Q: The target is a UspA domain-containing protein from Halobacteria.

Target sequence: MTVLVAVKEAENSHNVLEAAETLARQFDDELEVLHVLSRDEFVNLEQTSVSETADAVDPNEVREIAASIASEIAEPVVDEFVATGAVGDAAGEIISLAKRRDARYIVIGVRKRSAVGKAVFGSTAQQVLTSVDRPTLAVPRVSETPE

Starting minibinder: SREMIKAKKILGRAFEELLERYKKEQGGKPRVLFSDETIVRLFEELKEKIREKFKDNPEIQAKFLRMVDRALKRLGPHMALIFFVLFVREAKRL

Here is the predicted structure of the unmutated complex.
Amino acid sequence: MTVLVAVKEAENSHNVLEAAETLARQFDDELEVLHVLSRDEFVNLEQTSVSETADAVDPNEVREIAASIASEIAEPVVDEFVATGAVGDAAGEIISLAKRRDARYIVIGVRKRSAVGKAVFGSTAQQVLTSVDRPTLAVPRVSETPE
Amino acid sequence: SREMIKAKKILGRAFEELLERYKKEQGGKPRVLFSDETIVRLFEELKEKIREKFKDNPEIQAKFLRMVDRALKRLGPHMALIFFVLFVREAKRL
């Protein structure tokens, strides 16, 4: 089966990826690393390409680039993984891929709050956690720059 | 046109060479870990290569110099790198 981990930024993804790798190893599962380029990012790329080169942007090519981003984030951290890219709403793409893979776990990063006493989830994590139909691990991301 | 197609391929190769050199200079660091300053410096160097390689074609030279500036302005450093990866891929299909 598959453990699916979603990553957005190279920074602050180290402990999220390590947790996902640990789960995948415990279950002898494949580790799949997903990066989602937002709709806004895609639209900005498309508008710039049309304006500057008259070329349309193929969504399949953007998904391939998103997969390369996932690979670049994961490679320094985990040993074996499959990288996948998507374009769209991050929460929707995470849930959709998890269904297609029949993933055992979804693993996502959440922003760690300092000193306030409450966990605050970003919009993507909140949407995933309220919509999932499978076990989901929320891992507090460690900031590289202290506040 | 065939002239523009050739020019796009030349620019694409120049970008690929610079990106590979910058990865080596950064200790093999992937592009997602480049600082904004490093990326801006890469594009400044690409502009120097555009001036050199298109010295004899001022219209193409000016077009490509503007494209670099506009990509950086519209997209920011990291997304401008992605734009140029897409540009290279399209140039290879022509």

A: All structures and binding outcomes discussed here are computed rather than measured.

Q: What do R13E and R70K do to the starting binder, our first reference?

A: The modelled interaction is essentially unchanged, so neither replacement is kept. Binder position 13, in helix 1, has no lasting target contact either way. In helix 3, Lys70 still rests against the target's Glu52 but lacks the salt bridge Arg70 makes, which suggests that this bridge is dispensable.

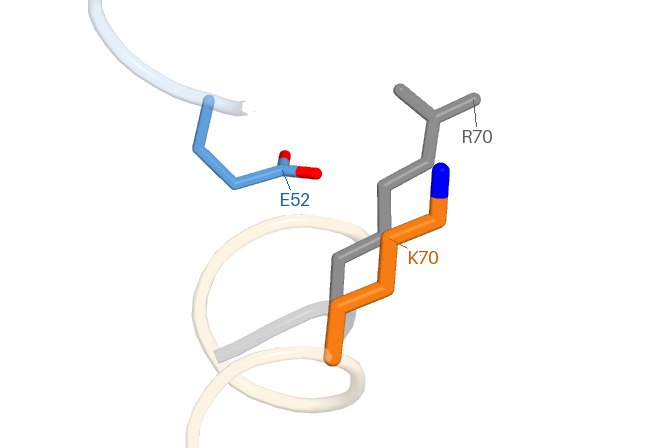
R70K beside target Glu52, with the old side chain gray, the new one orange and target residues blue. Here and below, any dashes link polar atoms that lie close in one sampled model; the text goes by what most predictions agree on, which may be fewer bonds.

Q: What about R70N, L75V and R89K?

A: The predicted effect is negative, and the reference stays. Leu75 in helix 3 lies against target Asn44, Leu45 and Thr48, whereas the shorter valine reaches only Asn44, a plausible cause. Asn70 also trades the salt bridge to target Glu52 for a hydrogen bond. Lys89 in helix 4 keeps arginine's bridge to target Glu64 and adds one to Glu61.

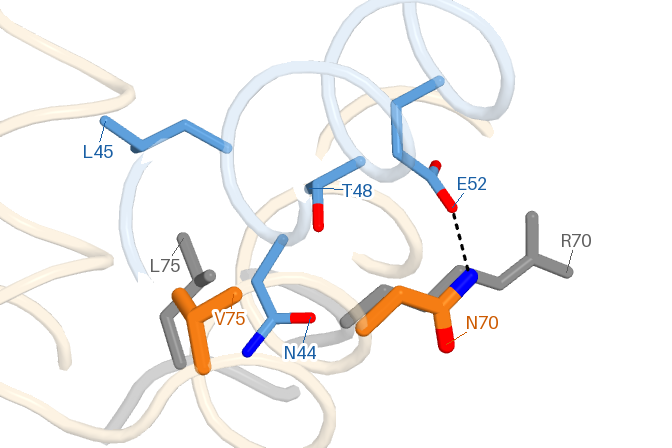
L75V and R70N with target Asn44, Leu45, Thr48 and Glu52.

Q: How does the trial of K23Q, L33F and T38V fare?

A: The modelled interaction gets stronger, and this becomes the reference. In the binder's loop, Leu33 touches only target Ala10, while the larger phenylalanine also covers Ile73 and Pro76. A ring suits that nonpolar patch and is the likeliest contributor, since positions 23 and 38 make no persistent target contact, though it is not tested alone. Elsewhere, binder Lys63 gains a hydrogen bond to the backbone of target Glu52, and binder Met79 meets target Leu37.

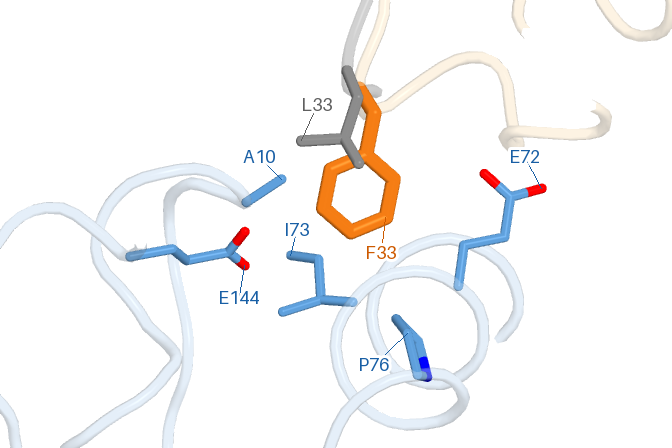
L33F among target Ala10, Glu72, Ile73 and Pro76.

Q: And P30R, R70Y and I82V?

A: The predicted effect is strongly negative, and all are dropped. The variant has no reliable placement, so only the old contacts offer clues. Pro30 in the loop leans on target Glu72, Arg70 pairs with target Glu52, and Ile82 in helix 4 sits against target Leu45 and Ile65. Shortening that isoleucine could loosen a central hydrophobic contact.

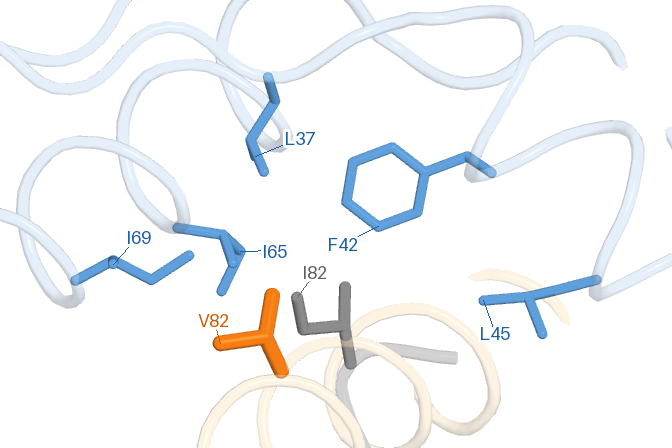
I82V with target Leu37, Phe42, Leu45, Ile65 and Ile69.

Q: What happens with R31F, F33G and R70M?

A: The modelled interaction gets much weaker, so the reference holds. Arg31 in the loop makes a hydrogen bond to target Ser68 and a salt bridge to Glu72; phenylalanine can supply neither and only grazes Glu72. Gly33 has no side chain to cover the nonpolar patch, and binder Val32 loses target Ala10. Met70 still touches target Glu52, without a bridge, so the loop probably accounts for most of the damage.

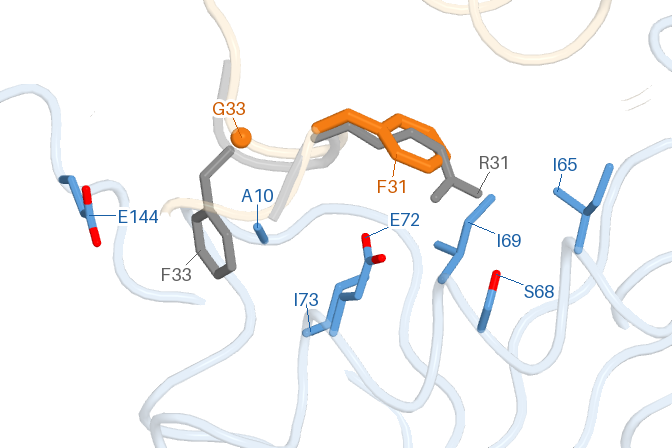
F33G and R31F near target Ala10, Ser68, Glu72 and Ile73.

Q: What comes of P30I with A71V?

A: A large negative effect is predicted, and neither is kept. The binder settles in a different position. Residue 30 leaves target Glu72 and merely brushes Ser49, while residue 71 in helix 3 moves from the edge of target Thr48 to Glu72. A branched valine might fit poorly where alanine sat, but the contacts do not establish why the binder moves.

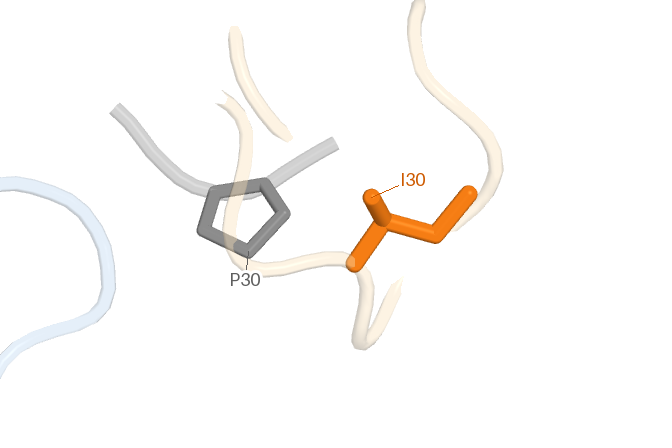
P30I, with the old binder laid onto the new pose and no target residue near enough to draw.

Q: How about V32A, F33Q and R74F?

A: These make the modelled interaction far weaker, with no dependable pose, and are discarded. In the reference, Val32 touches target Ala10, Ile69, Glu72 and Ile73, beside Phe33. Shrinking one and making the other polar may strip too much hydrophobic surface from the loop. Phenylalanine at 74, in helix 3, also cannot reproduce arginine's hydrogen bond to target Ser51 or its bridge to Glu52.

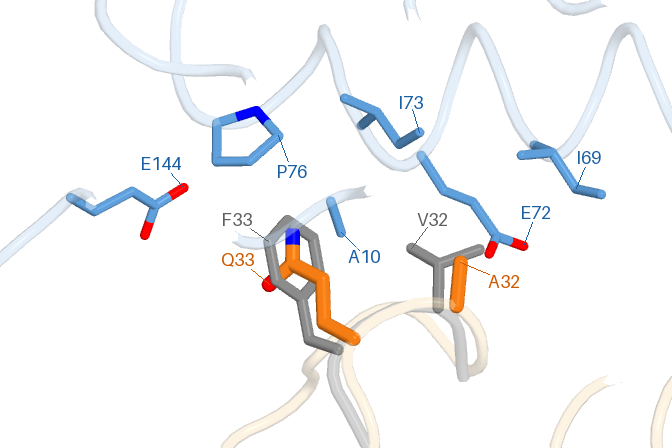
V32A and F33Q laid onto the earlier design's pose, near target Ala10, Ile69, Ile73 and Pro76.

Q: What if V32A is paired with M79L?

A: The predicted effect is positive, and both enter the reference. Ala32 gives up valine's nonpolar contacts but stays against target Glu72 and hydrogen-bonds to it through the backbone. Leu79 in helix 4 keeps methionine's contacts with target Glu41 and Leu45, though not Leu37. Binder Ile82 gains target Ile69, while binder Lys8 loses a bridge to target Asp55 and binder Leu86 leaves target Leu45. Smaller side chains may let the binder seat better, but the credit cannot be divided.

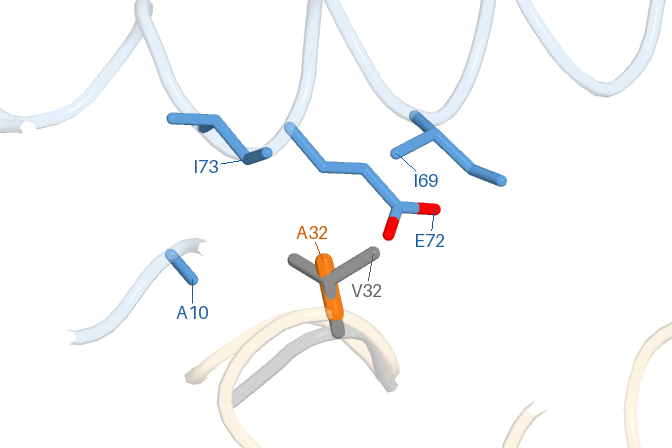
V32A with target Ala10, Ile69, Glu72 and Ile73.

Q: What do P30I and R31Y bring?

A: The predicted effect is neutral, and the reference stands. Tyr31 gives up arginine's bonds to the side chains of target Ser68 and Glu72 but spreads across Ile65, Ser68, Ile69 and Glu72. Both new residues make backbone hydrogen bonds to Glu72, and binder Lys29 bridges to target Glu75. However, binder Phe33 slips off target Ile73 and Pro76, so gains and losses may cancel. P30I evidently need not displace the binder, which casts more suspicion on the earlier A71V.

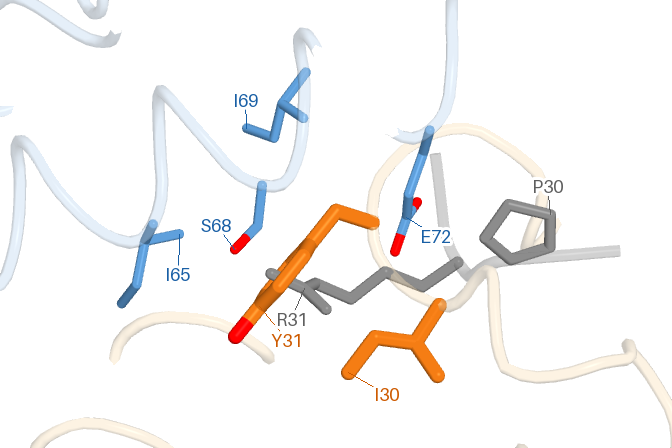
R31Y and P30I beside target Ile65, Ser68, Ile69 and Glu72.

Q: Where do F33G, K63H and R89T lead?

A: To a much weaker modelled interaction and a different pose, so none is adopted. No new residue holds a consistent target contact. Gone are Phe33's cover of the nonpolar patch, Arg89's bridge to target Glu64 and the faint touch of Lys63, in helix 3, on target Glu52. Both variants with Gly33 fare badly, consistent with the ring being an anchor.

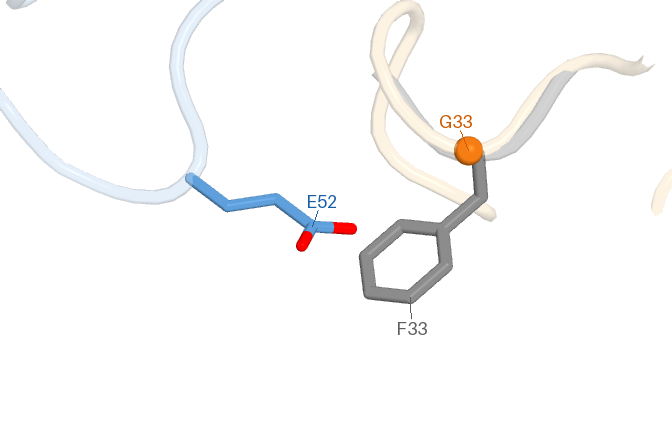
F33G near target Glu52, with the old binder laid onto the new pose.

Q: What is the result of F34L and E90K?

A: The modelled interaction gets stronger, making this the reference. Glu90 in helix 4 puts a negative charge next to target Asp55. Lysine keeps the contact and presumably relieves the repulsion, although no salt bridge appears. Nearby, binder Leu86 and Arg89 gain contacts with target Glu61, and in the loop Arg31 adds a backbone hydrogen bond to target Glu72. Loop position 34 stays off the target but could contribute indirectly.

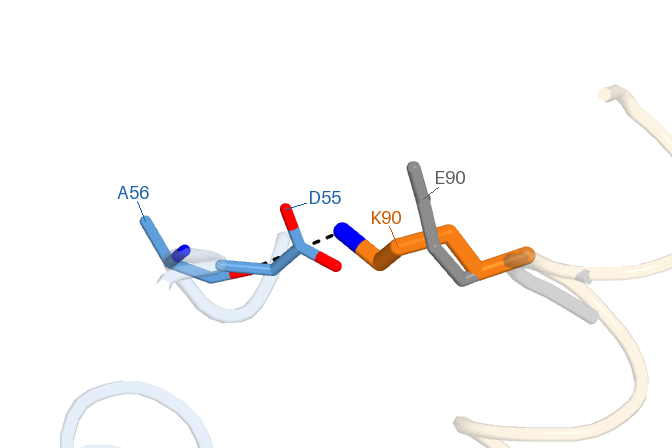
E90K next to target Asp55 and Ala56.

Q: And L79A, I82Q and R93W, all in helix 4?

A: The effect is predicted to be heavily negative, with no trustworthy pose, and the reference is retained. Leu79 and Ile82 both lie against target Leu45, and Ile82 also meets Ile65 and Ile69. A small alanine and a polar glutamine probably serve this hydrophobic surface poorly. Tryptophan, being uncharged, cannot maintain Arg93's bridge to target Glu61.

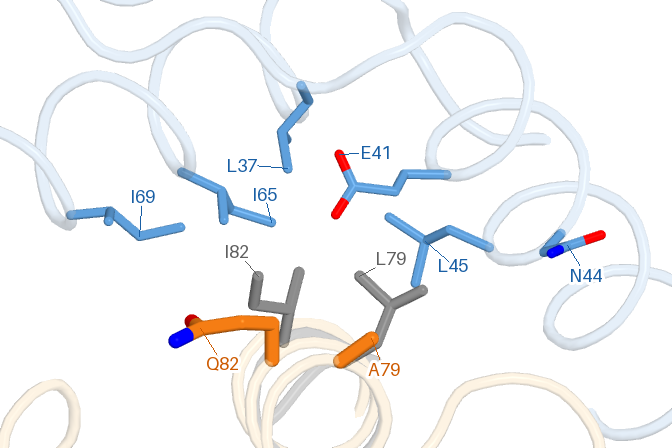
I82Q and L79A with target Glu41, Leu45, Ile65 and Ile69.

Q: How do R66K, R74N and L75F, in helix 3, compare?

A: They give a weaker modelled interaction and are left out. Asn74 loses arginine's bonds to target Ser51 and Glu52, only skimming Asn44 and Thr48. Phe75 touches the same target residues as leucine, so its bulk reaches nothing new, and position 66 hardly meets target Glu52 either way. The lost bonds or the ring's fit could be responsible.

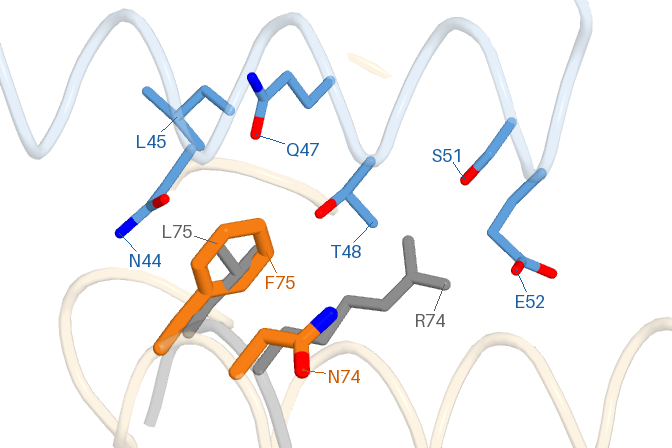
L75F and R74N facing target Asn44, Leu45, Thr48, Ser51 and Glu52.

Q: What about A32V with R70Y?

A: The predicted effect is negative, so Ala32 and Arg70 remain. Valine keeps the backbone hydrogen bond to target Glu72 and adds contact with Ala10 and Ile69. Tyrosine lies on target Thr48 and Glu52 without a salt bridge. The added contacts do not explain the decline, though it agrees with the earlier gain when alanine came in at 32.

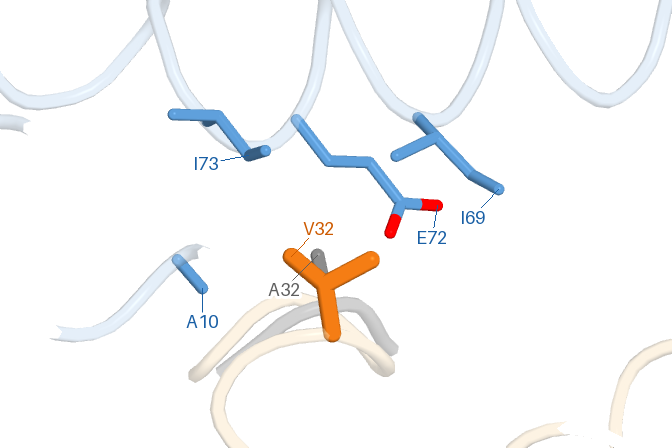
A32V beside target Ala10, Ile69, Glu72 and Ile73.

Q: How does the binder respond to P30K, F33I and K90N?

A: Its modelled interaction gets weaker, and the reference is unchanged. Ile33 keeps target Ala10 and Ile73 and adds Glu72, but misses Pro76. Lys30 shifts from target Glu72 to Glu75, and binder residues 31 and 32 lose their hydrogen bonds to target Ser68 and Glu72, suggesting a poorly seated loop. Asn90 hydrogen-bonds to target Asp55 but lacks lysine's complementary charge.

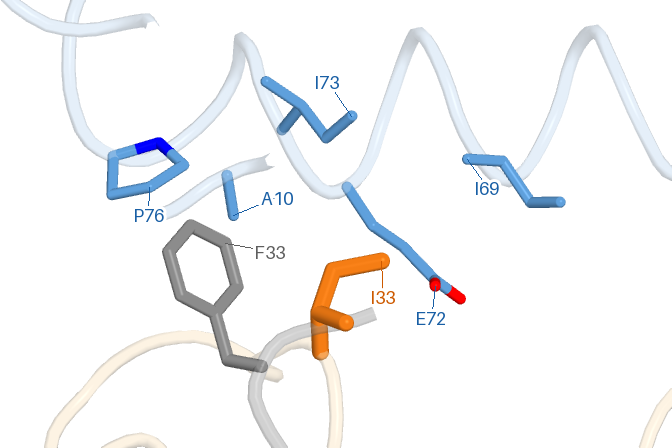
F33I among target Ala10, Glu72, Ile73 and Pro76.

Q: What follows from R66Q, R89L and K90I?

A: A sharply negative predicted effect, so these are set aside. Leu89 touches target Ile65 in place of arginine's bridges to Glu61 and Glu64. Ile90 moves from target Asp55 to Thr53 and Val57, and Gln66 loses a marginal contact with target Glu52. Each replacement removes a positive charge near acidic residues, and the new hydrophobic contacts apparently cannot compensate.

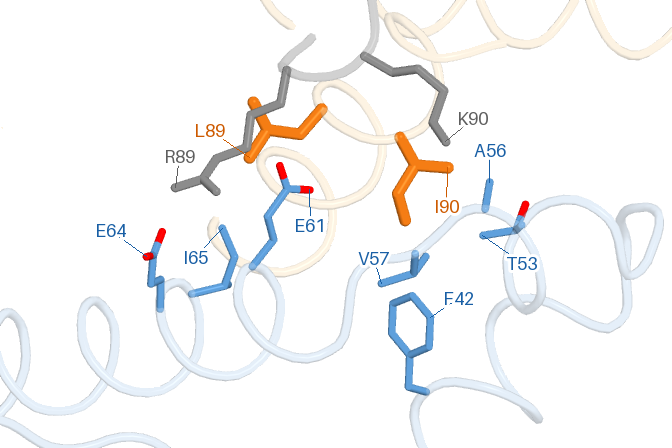
R89L and K90I with target Thr53, Val57, Glu61, Glu64 and Ile65.

Q: And the trial of A71G and R74Q?

A: The modelled interaction stays about level, and the reference is kept. Glycine, like alanine, only brushes target Thr48. Gln74 exchanges arginine's bonds to target Ser51 and Glu52 for a hydrogen bond to Thr48. That salt bridge thus seems replaceable, perhaps because glutamine is long enough to find another partner where asparagine is not.

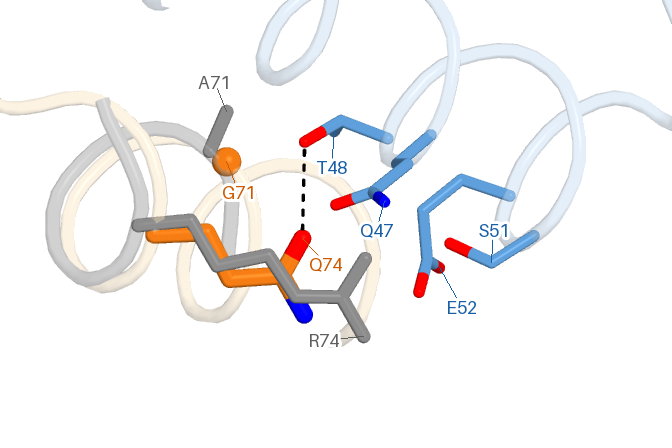
R74Q and A71G near target Gln47, Thr48, Ser51 and Glu52.

Q: Which design is best overall?

A: The one carrying K23Q, V32A, L33F, F34L, T38V, M79L and E90K. Its modelled interaction is far stronger than the starting binder's, and its interface is predicted with confidence.

Its sequence: SREMIKAKKILGRAFEELLERYQKEQGGKPRAFLSDEVIVRLFEELKEKIREKFKDNPEIQAKFLRMVDRALKRLGPHLALIFFVLFVRKAKRL

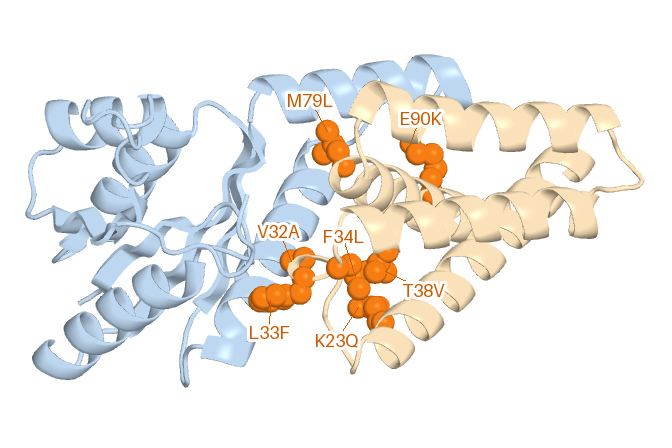
The whole final complex, with the target pale blue, the binder pale orange and side chains that differ from the start as orange spheres.

Q: What does this target want from a binder?

A: The predictions favor a hydrophobic center with positive charges around it, although every inference comes from combined replacements. Binder Leu75, Leu79, Ile82, Val85 and Leu86 supply aliphatic side chains to the surface around target Leu45, Ile65 and Ile69, with Phe83 and Phe87 alongside. The loop does best with phenylalanine at 33 over target Ala10, Ile73 and Pro76, a small residue at 32, and hydrogen bonds from 31 and 32 to target Glu72.

Basic residues at binder positions 89, 90 and 93 suit target Asp55, Glu61 and Glu64. Near target Glu52, long polar side chains appear sufficient, with lysine tolerated at 70 and glutamine at 74. The predictions argue against shrinking the central hydrophobic residues or making them polar, removing the ring at 33, enlarging Ala71, and facing the acidic patch with hydrophobic or negatively charged side chains.